Scientist: How does a small helical binder grip a patch where greasy side chains lie among charged groups and exposed backbone? The target is an HPr family phosphocarrier protein from Lentisphaerota.

Target sequence: MASKTVTIQNPHGIHVRPAMLIVKATQGYSGTITVCRPGETEINLNSALALMALALRLGDTVTVCVNGPDEKQKCNEISELIASKFDFPDT

Starting binder: MREEIKRLFREIKEVLKEIKEKDPSIEEEEIEAVEKRMEYYFNGESYDDEETVERLRAMLEYLREFLEEMQ

Colleague: It has to cover nonpolar residues, such as the target's Leu49, Met52 and Ala53, without stranding the polar groups nearby. The structures and binding changes we discuss are all computed, not measured.

Scientist: The binder's Glu30, in helix 2, hydrogen-bonds to target Ser47, and its loop residue Tyr47 to target Glu40. Would a Glu30Gln, Tyr47Thr mutant be predicted to beat the starting design?

Colleague: Probably not; it would fall short. Gln30 only grazes target Ser47 and Leu49, and Thr47 has no stable partner. Either lost hydrogen bond could be responsible.

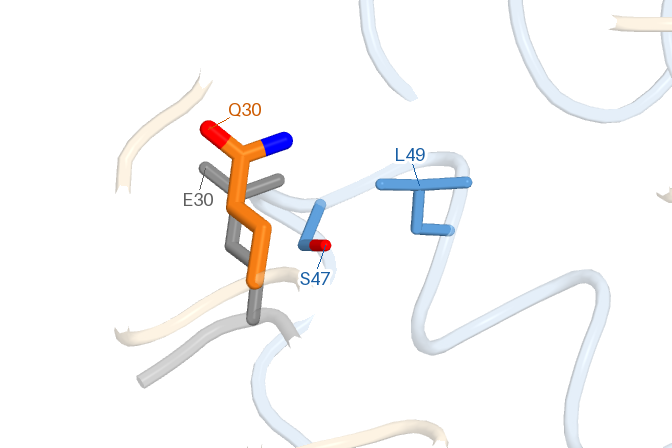
Glu30Gln beside target Ser47 and Leu49, with the old side chain gray, the new one orange and target residues blue. In every panel, a dashed line is a polar contact in that particular model; some don't hold up in repeat predictions, and the text doesn't count them.

Scientist: Tyr62, in helix 3, lies against target Ile14, His15 and Met52, hydrogen-bonding to Arg57 and the backbone of His12 and Leu56. Is predicted binding better after Tyr62Phe with Tyr47His?

Colleague: No, it's worse. Phe62 keeps much of the packing but has no hydroxyl for those bonds, and His47 loses target Glu40. Both losses may matter.

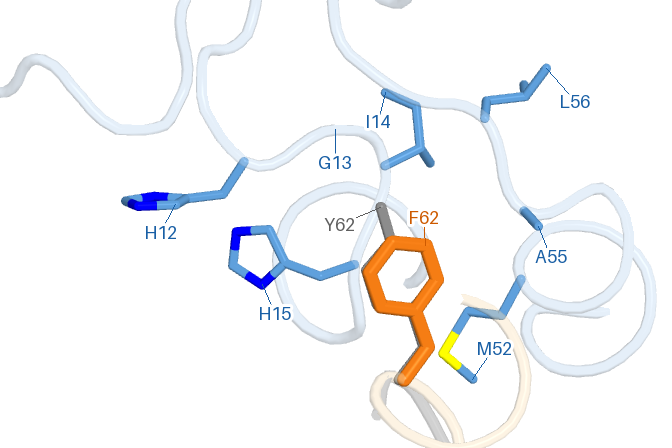
Tyr62Phe among target His12, Ile14, His15, Met52 and Leu56.

Scientist: Lys17, in helix 1, makes no lasting contact, while Phe66, in helix 3, covers target Val16, Leu49 and Met52. With Lys17Arg and Phe66Met, would you expect a stronger or weaker binder?

Colleague: Stronger, so this becomes the parent sequence, the one we build on and compare against. The binder's Arg17 stays off the target, and Met66 covers the same residues. Flexible methionine may fit better, though the contacts don't settle it.

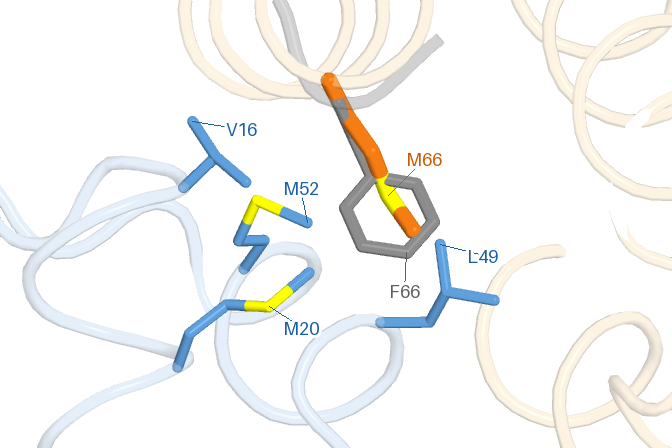
Phe66Met with target Val16, Met20, Leu49 and Met52.

Scientist: Tyr41, in helix 2, hydrogen-bonds to the backbone of target Ala53 and Leu54. Glu69, in helix 3, now just brushes target Val16. Would Tyr41Val with Glu69Val outdo the parent sequence?

Colleague: Probably not; it's predicted to trail. Val41 rests against target Glu40, and Val69 makes no lasting contact. Losing tyrosine's backbone bonds is a plausible cause.

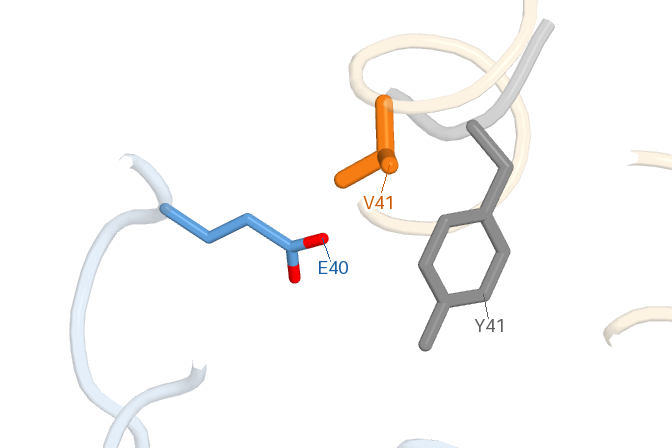
Tyr41Val near target Glu40, with the old binder overlaid on the new pose.

Scientist: In helix 3, Arg55 bonds to target Asp60 and the Ala55 backbone, close to the positive target Arg37. Ala58 touches target Ala55 and Arg57. Does modelled binding improve after Arg55Lys and Ala58Ile?

Colleague: Yes, and both enter the parent sequence. Lys55 gives up those bonds but lies against target Arg37 and Ala55. Ile58 keeps alanine's partners, and its bulk may fill the space better, though neither substitution is tested alone.

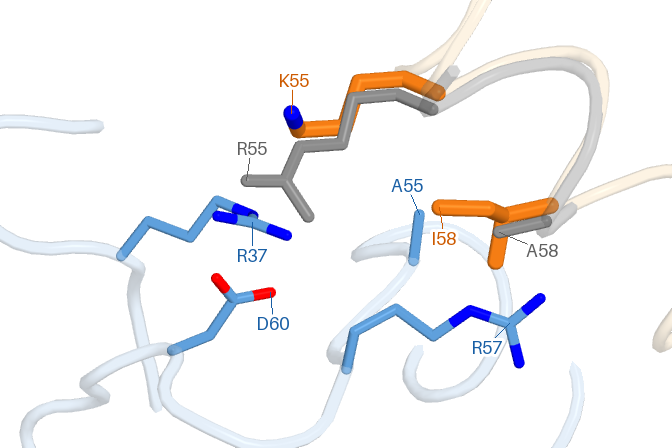
Arg55Lys and Ala58Ile with target Arg37, Ala55, Arg57 and Asp60.

Scientist: Glu65, in helix 3, hydrogen-bonds to target His15 and touches Val16, which the binder's Glu69 also brushes. Do Glu65Phe and Glu69Tyr make a stronger or weaker binder?

Colleague: Weaker, by prediction. Both rings reach target Val16, with Phe65 adding target Thr91 and Tyr69 adding target Met20. That packing apparently fails to repay the lost histidine bond.

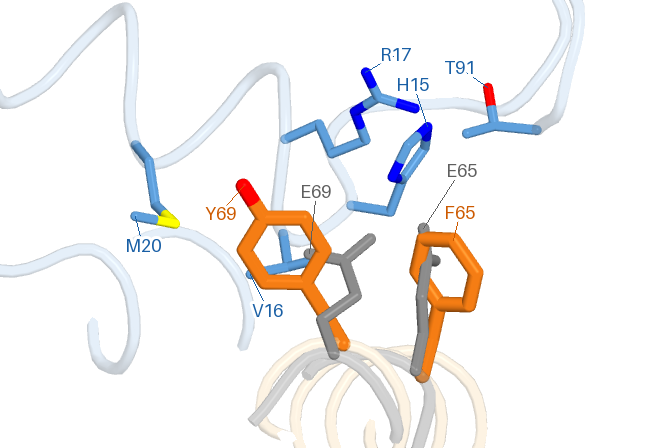
Glu65Phe and Glu69Tyr near target His15, Val16, Met20 and Thr91.

Scientist: Glu30 bonds to target Ser47, and Lys55 lies against target Arg37 and Ala55. Would Glu30Ile with Lys55Arg surpass the parent sequence?

Colleague: It's predicted to fall far short. Ile30 touches target Ser47 and Leu49 but cannot form the hydrogen bond. Arg55 regains its bonds to target Asp60 and Ala55, yet remains near target Arg37. Either substitution could be costly.

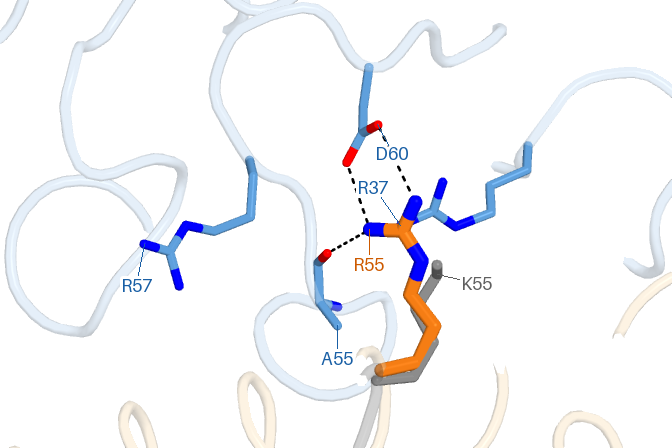
Lys55Arg with target Arg37, Ala55, Arg57 and Asp60.

Scientist: Glu61, in helix 3, forms a salt bridge with target Arg57, and Glu69 skims target Val16. Is binding better after Glu61Asp and Glu69Asn?

Colleague: It's predicted to be about the same, so the parent sequence stays. Asn69 still skims target Val16. The shorter Asp61 loses its bridge, but the binder's Glu54 picks up target Arg57, perhaps compensating.

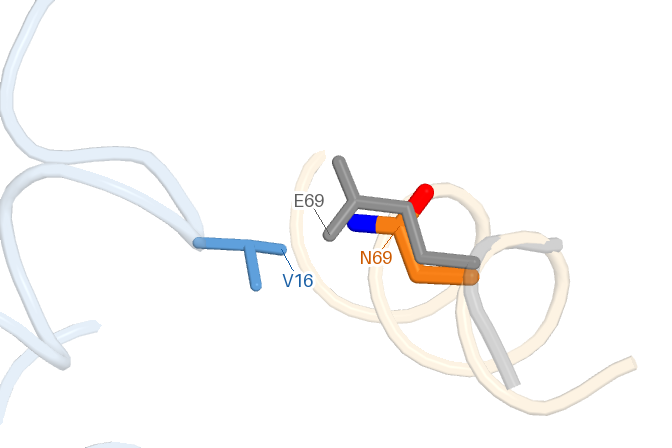
Glu69Asn beside target Val16.

Scientist: Met59, in helix 3, rests on target Ala53, and Glu65 holds target His15. Would you call a Met59Trp, Glu65Ala mutant stronger or weaker?

Colleague: Much weaker, as modelled. Trp59 touches target Met52 and Ala53, Ala65 loses its contacts, and helix 2 sheds some packing. The large ring may crowd the interface, compounding the lost histidine bond.

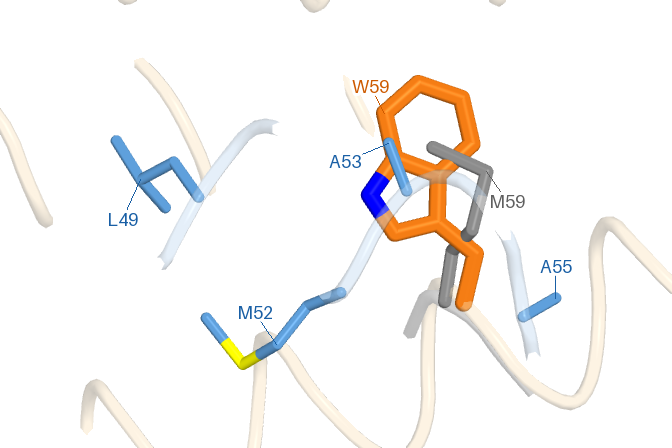
Met59Trp with target Leu49, Met52, Ala53 and Ala55.

Scientist: Take Tyr41, bonded to the target backbone, and Glu69, at the edge of target Val16. Would Tyr41Lys with Glu69Phe beat the parent sequence?

Colleague: No, the prediction is far worse. Phe69 meets target Val16 and Arg17. Lys41 bridges to target Glu40 but approaches target Arg37, and helix 2 loses its hold on target Ala53 and Leu54. A salt bridge seems a poor exchange for that.

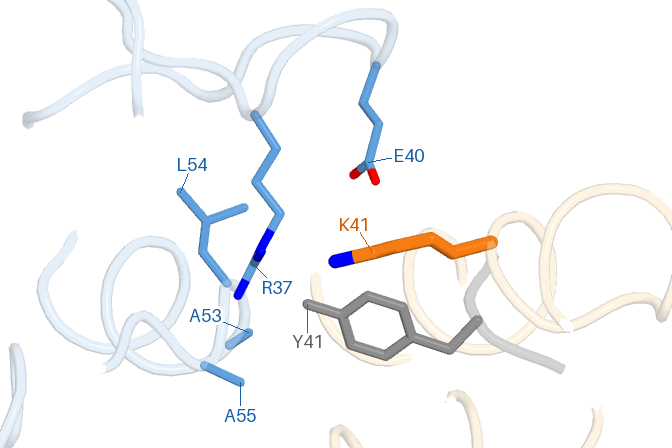
Tyr41Lys near target Arg37, Glu40, Ala53 and Leu54.

Scientist: The loop residue Glu45 has no stable partner, and Met59 sits on target Ala53. Is predicted binding better after Glu45Gly and Met59Ile?

Colleague: Better, yes, and this is the new parent sequence. Gly45 stays clear, Ile59 keeps target Ala53, and the binder's Arg37 gains a bond to the target Thr41 backbone. That bond also appears in poorer mutants, so a more pliable loop or snugger isoleucine may matter more.

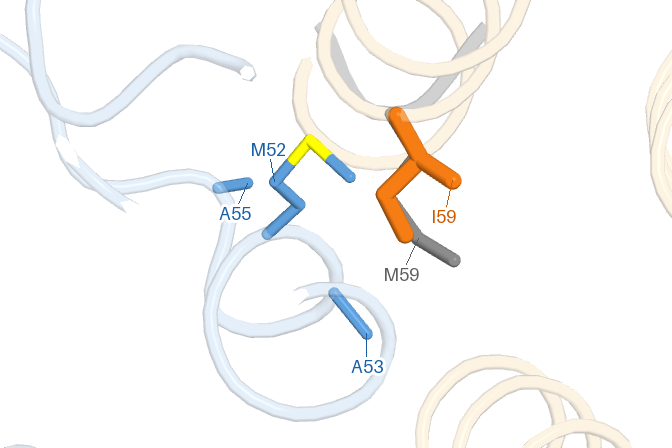
Met59Ile with target Met52, Ala53 and Ala55.

Scientist: Val34, in helix 2, covers target Leu49 and Ala53, while Ser46, in the loop, makes no lasting contact. Stronger or weaker with Val34Ala and Ser46Arg?

Colleague: Weaker, in the prediction. Arg46 reaches target Glu40 and the Gly39 backbone, but Ala34 hardly meets valine's partners, and the binder's Ile26 leaves target Leu49. Alanine is probably too small.

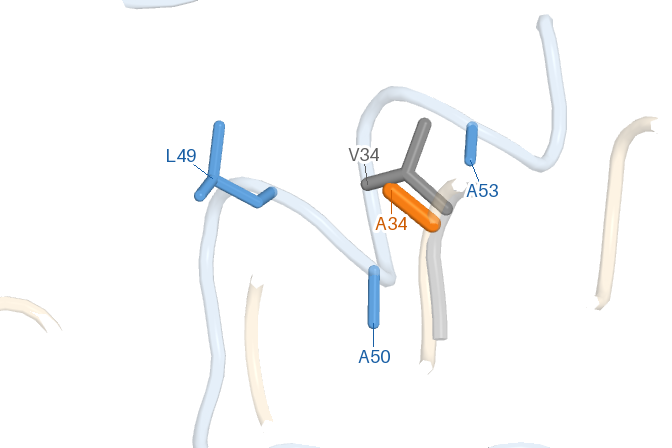
Val34Ala beside target Leu49, Ala50 and Ala53.

Scientist: Both Val34 and the loop residue Ile26 touch target Leu49. Would Ile26Glu with Val34Trp do better than the parent sequence?

Colleague: It's expected to do far worse. Glu26 scarcely reaches target Leu49. Trp34 bonds to that residue's backbone and packs broadly, but the binder's Tyr62 loses target His12. Bulk may shift the binder, and glutamate is an unlikely match for leucine.

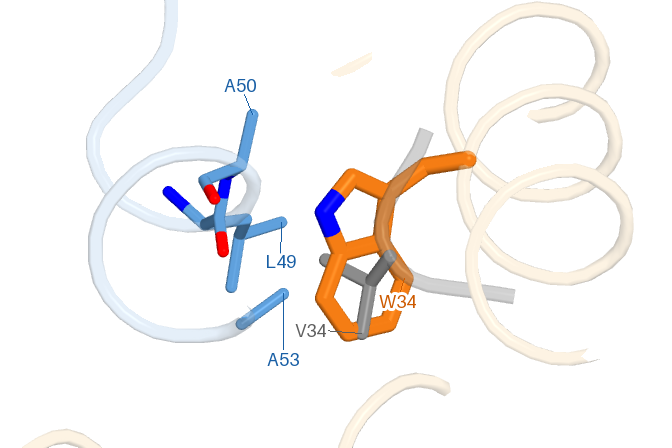
Val34Trp near target Leu49, Ala50 and Ala53, with the old binder overlaid on the new pose.

Scientist: With Ile26 on target Leu49 and Lys55 against target Arg37 and Ala55, is binding better after Ile26Glu and Lys55Arg?

Colleague: No, it's predicted to be much worse. Glu26 again slips from the leucine. Arg55 bonds to target Asp60 and Ala55 but sits near the like charges of target Arg37 and Arg57. Each substitution has now appeared in another very poor mutant, so both are suspect.

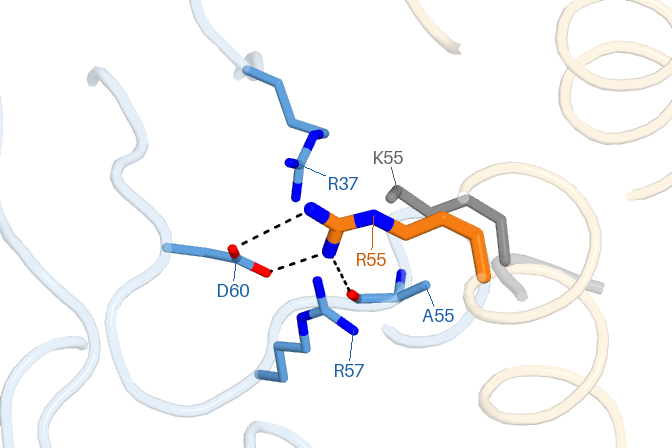
Lys55Arg among target Arg37, Ala55, Arg57 and Asp60.

Scientist: Ser46 has no partner, and Tyr62 bonds to the target backbone at His12 and Leu56. Stronger or weaker with Ser46Arg and Tyr62Arg?

Colleague: Neither; predicted binding is comparable, and the parent sequence stands. Arg46 bridges to target Glu40. Arg62 keeps both backbone bonds and adds one to target Ile14, suggesting that a long hydrogen-bond donor can stand in for tyrosine.

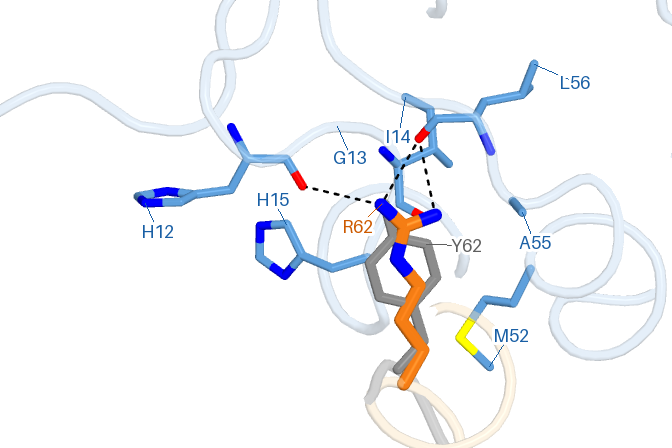
Tyr62Arg with target His12, Ile14, His15 and Leu56.

Scientist: Neither Ser46 nor the binder's own Arg57, in helix 3, holds the target. Would Ser46Arg with Arg57Glu beat the parent sequence?

Colleague: Probably not; they're predicted to be even. Glu57 stays unengaged, while Arg46 bonds to target Glu40 and the Pro38 backbone. Arg46 looks roughly neutral, which points to Val34Ala as the earlier liability.

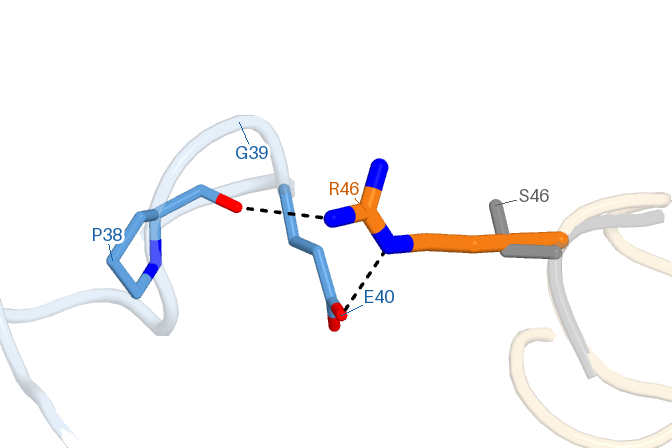
Ser46Arg near target Pro38, Gly39 and Glu40.

Scientist: The loop residue Glu27 has no stable contact, and Tyr41 holds the backbone of target Ala53 and Leu54. Is modelled binding better after Glu27Lys and Tyr41His?

Colleague: No, it's worse. Lys27 stays off the target. His41 bonds to target Thr41 instead, and helix 2 loses packing on target Ala53 and Leu54. Histidine seems too short to replace tyrosine.

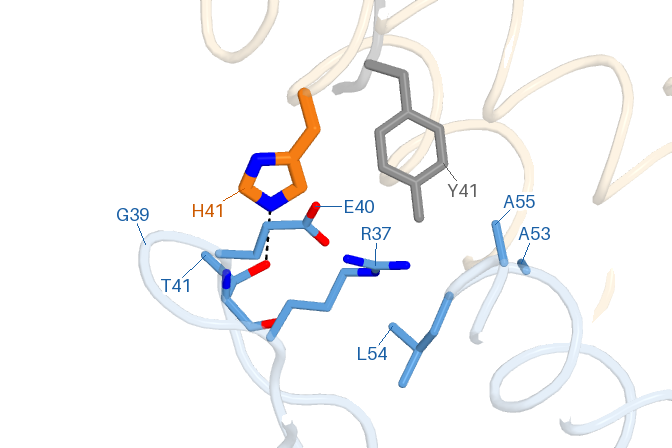
Tyr41His near target Glu40, Thr41, Ala53 and Leu54.

Scientist: Which design comes out best overall?

Colleague: The one carrying Lys17Arg, Glu45Gly, Arg55Lys, Ala58Ile, Met59Ile and Phe66Met. It's predicted to bind far better than the starting design, with a confidently modelled interface.

Final binder: MREEIKRLFREIKEVLREIKEKDPSIEEEEIEAVEKRMEYYFNGGSYDDEETVEKLRIILEYLREMLEEMQ

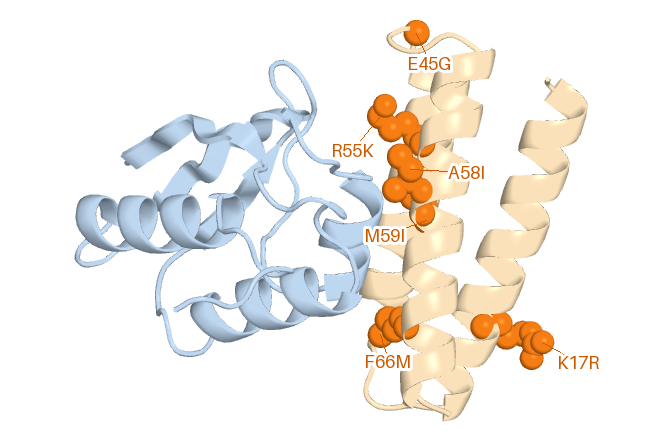
The final complex, with the target pale blue, the binder pale orange and side chains that differ from the start as orange spheres.

Scientist: So what does this target want from a binder?

Colleague: Bearing in mind that the substitutions come in pairs, the predictions favor medium-sized nonpolar side chains: Ile26, Val34 and Met66 around target Leu49, Ile59 on target Ala53, and Ile58 on target Ala55. They also favor well-placed hydrogen bonds: Tyr41 and Tyr62 to the target backbone, with arginine a possible alternative at 62, Glu30 to target Ser47, Tyr47 to target Glu40, and Glu65 to target His15.

They disfavor tryptophan at binder positions 34 and 59, alanine at 34, glutamate at 26, and arginine in place of Lys55. Above all, they argue against giving up those hydrogen bonds for extra packing or a new salt bridge.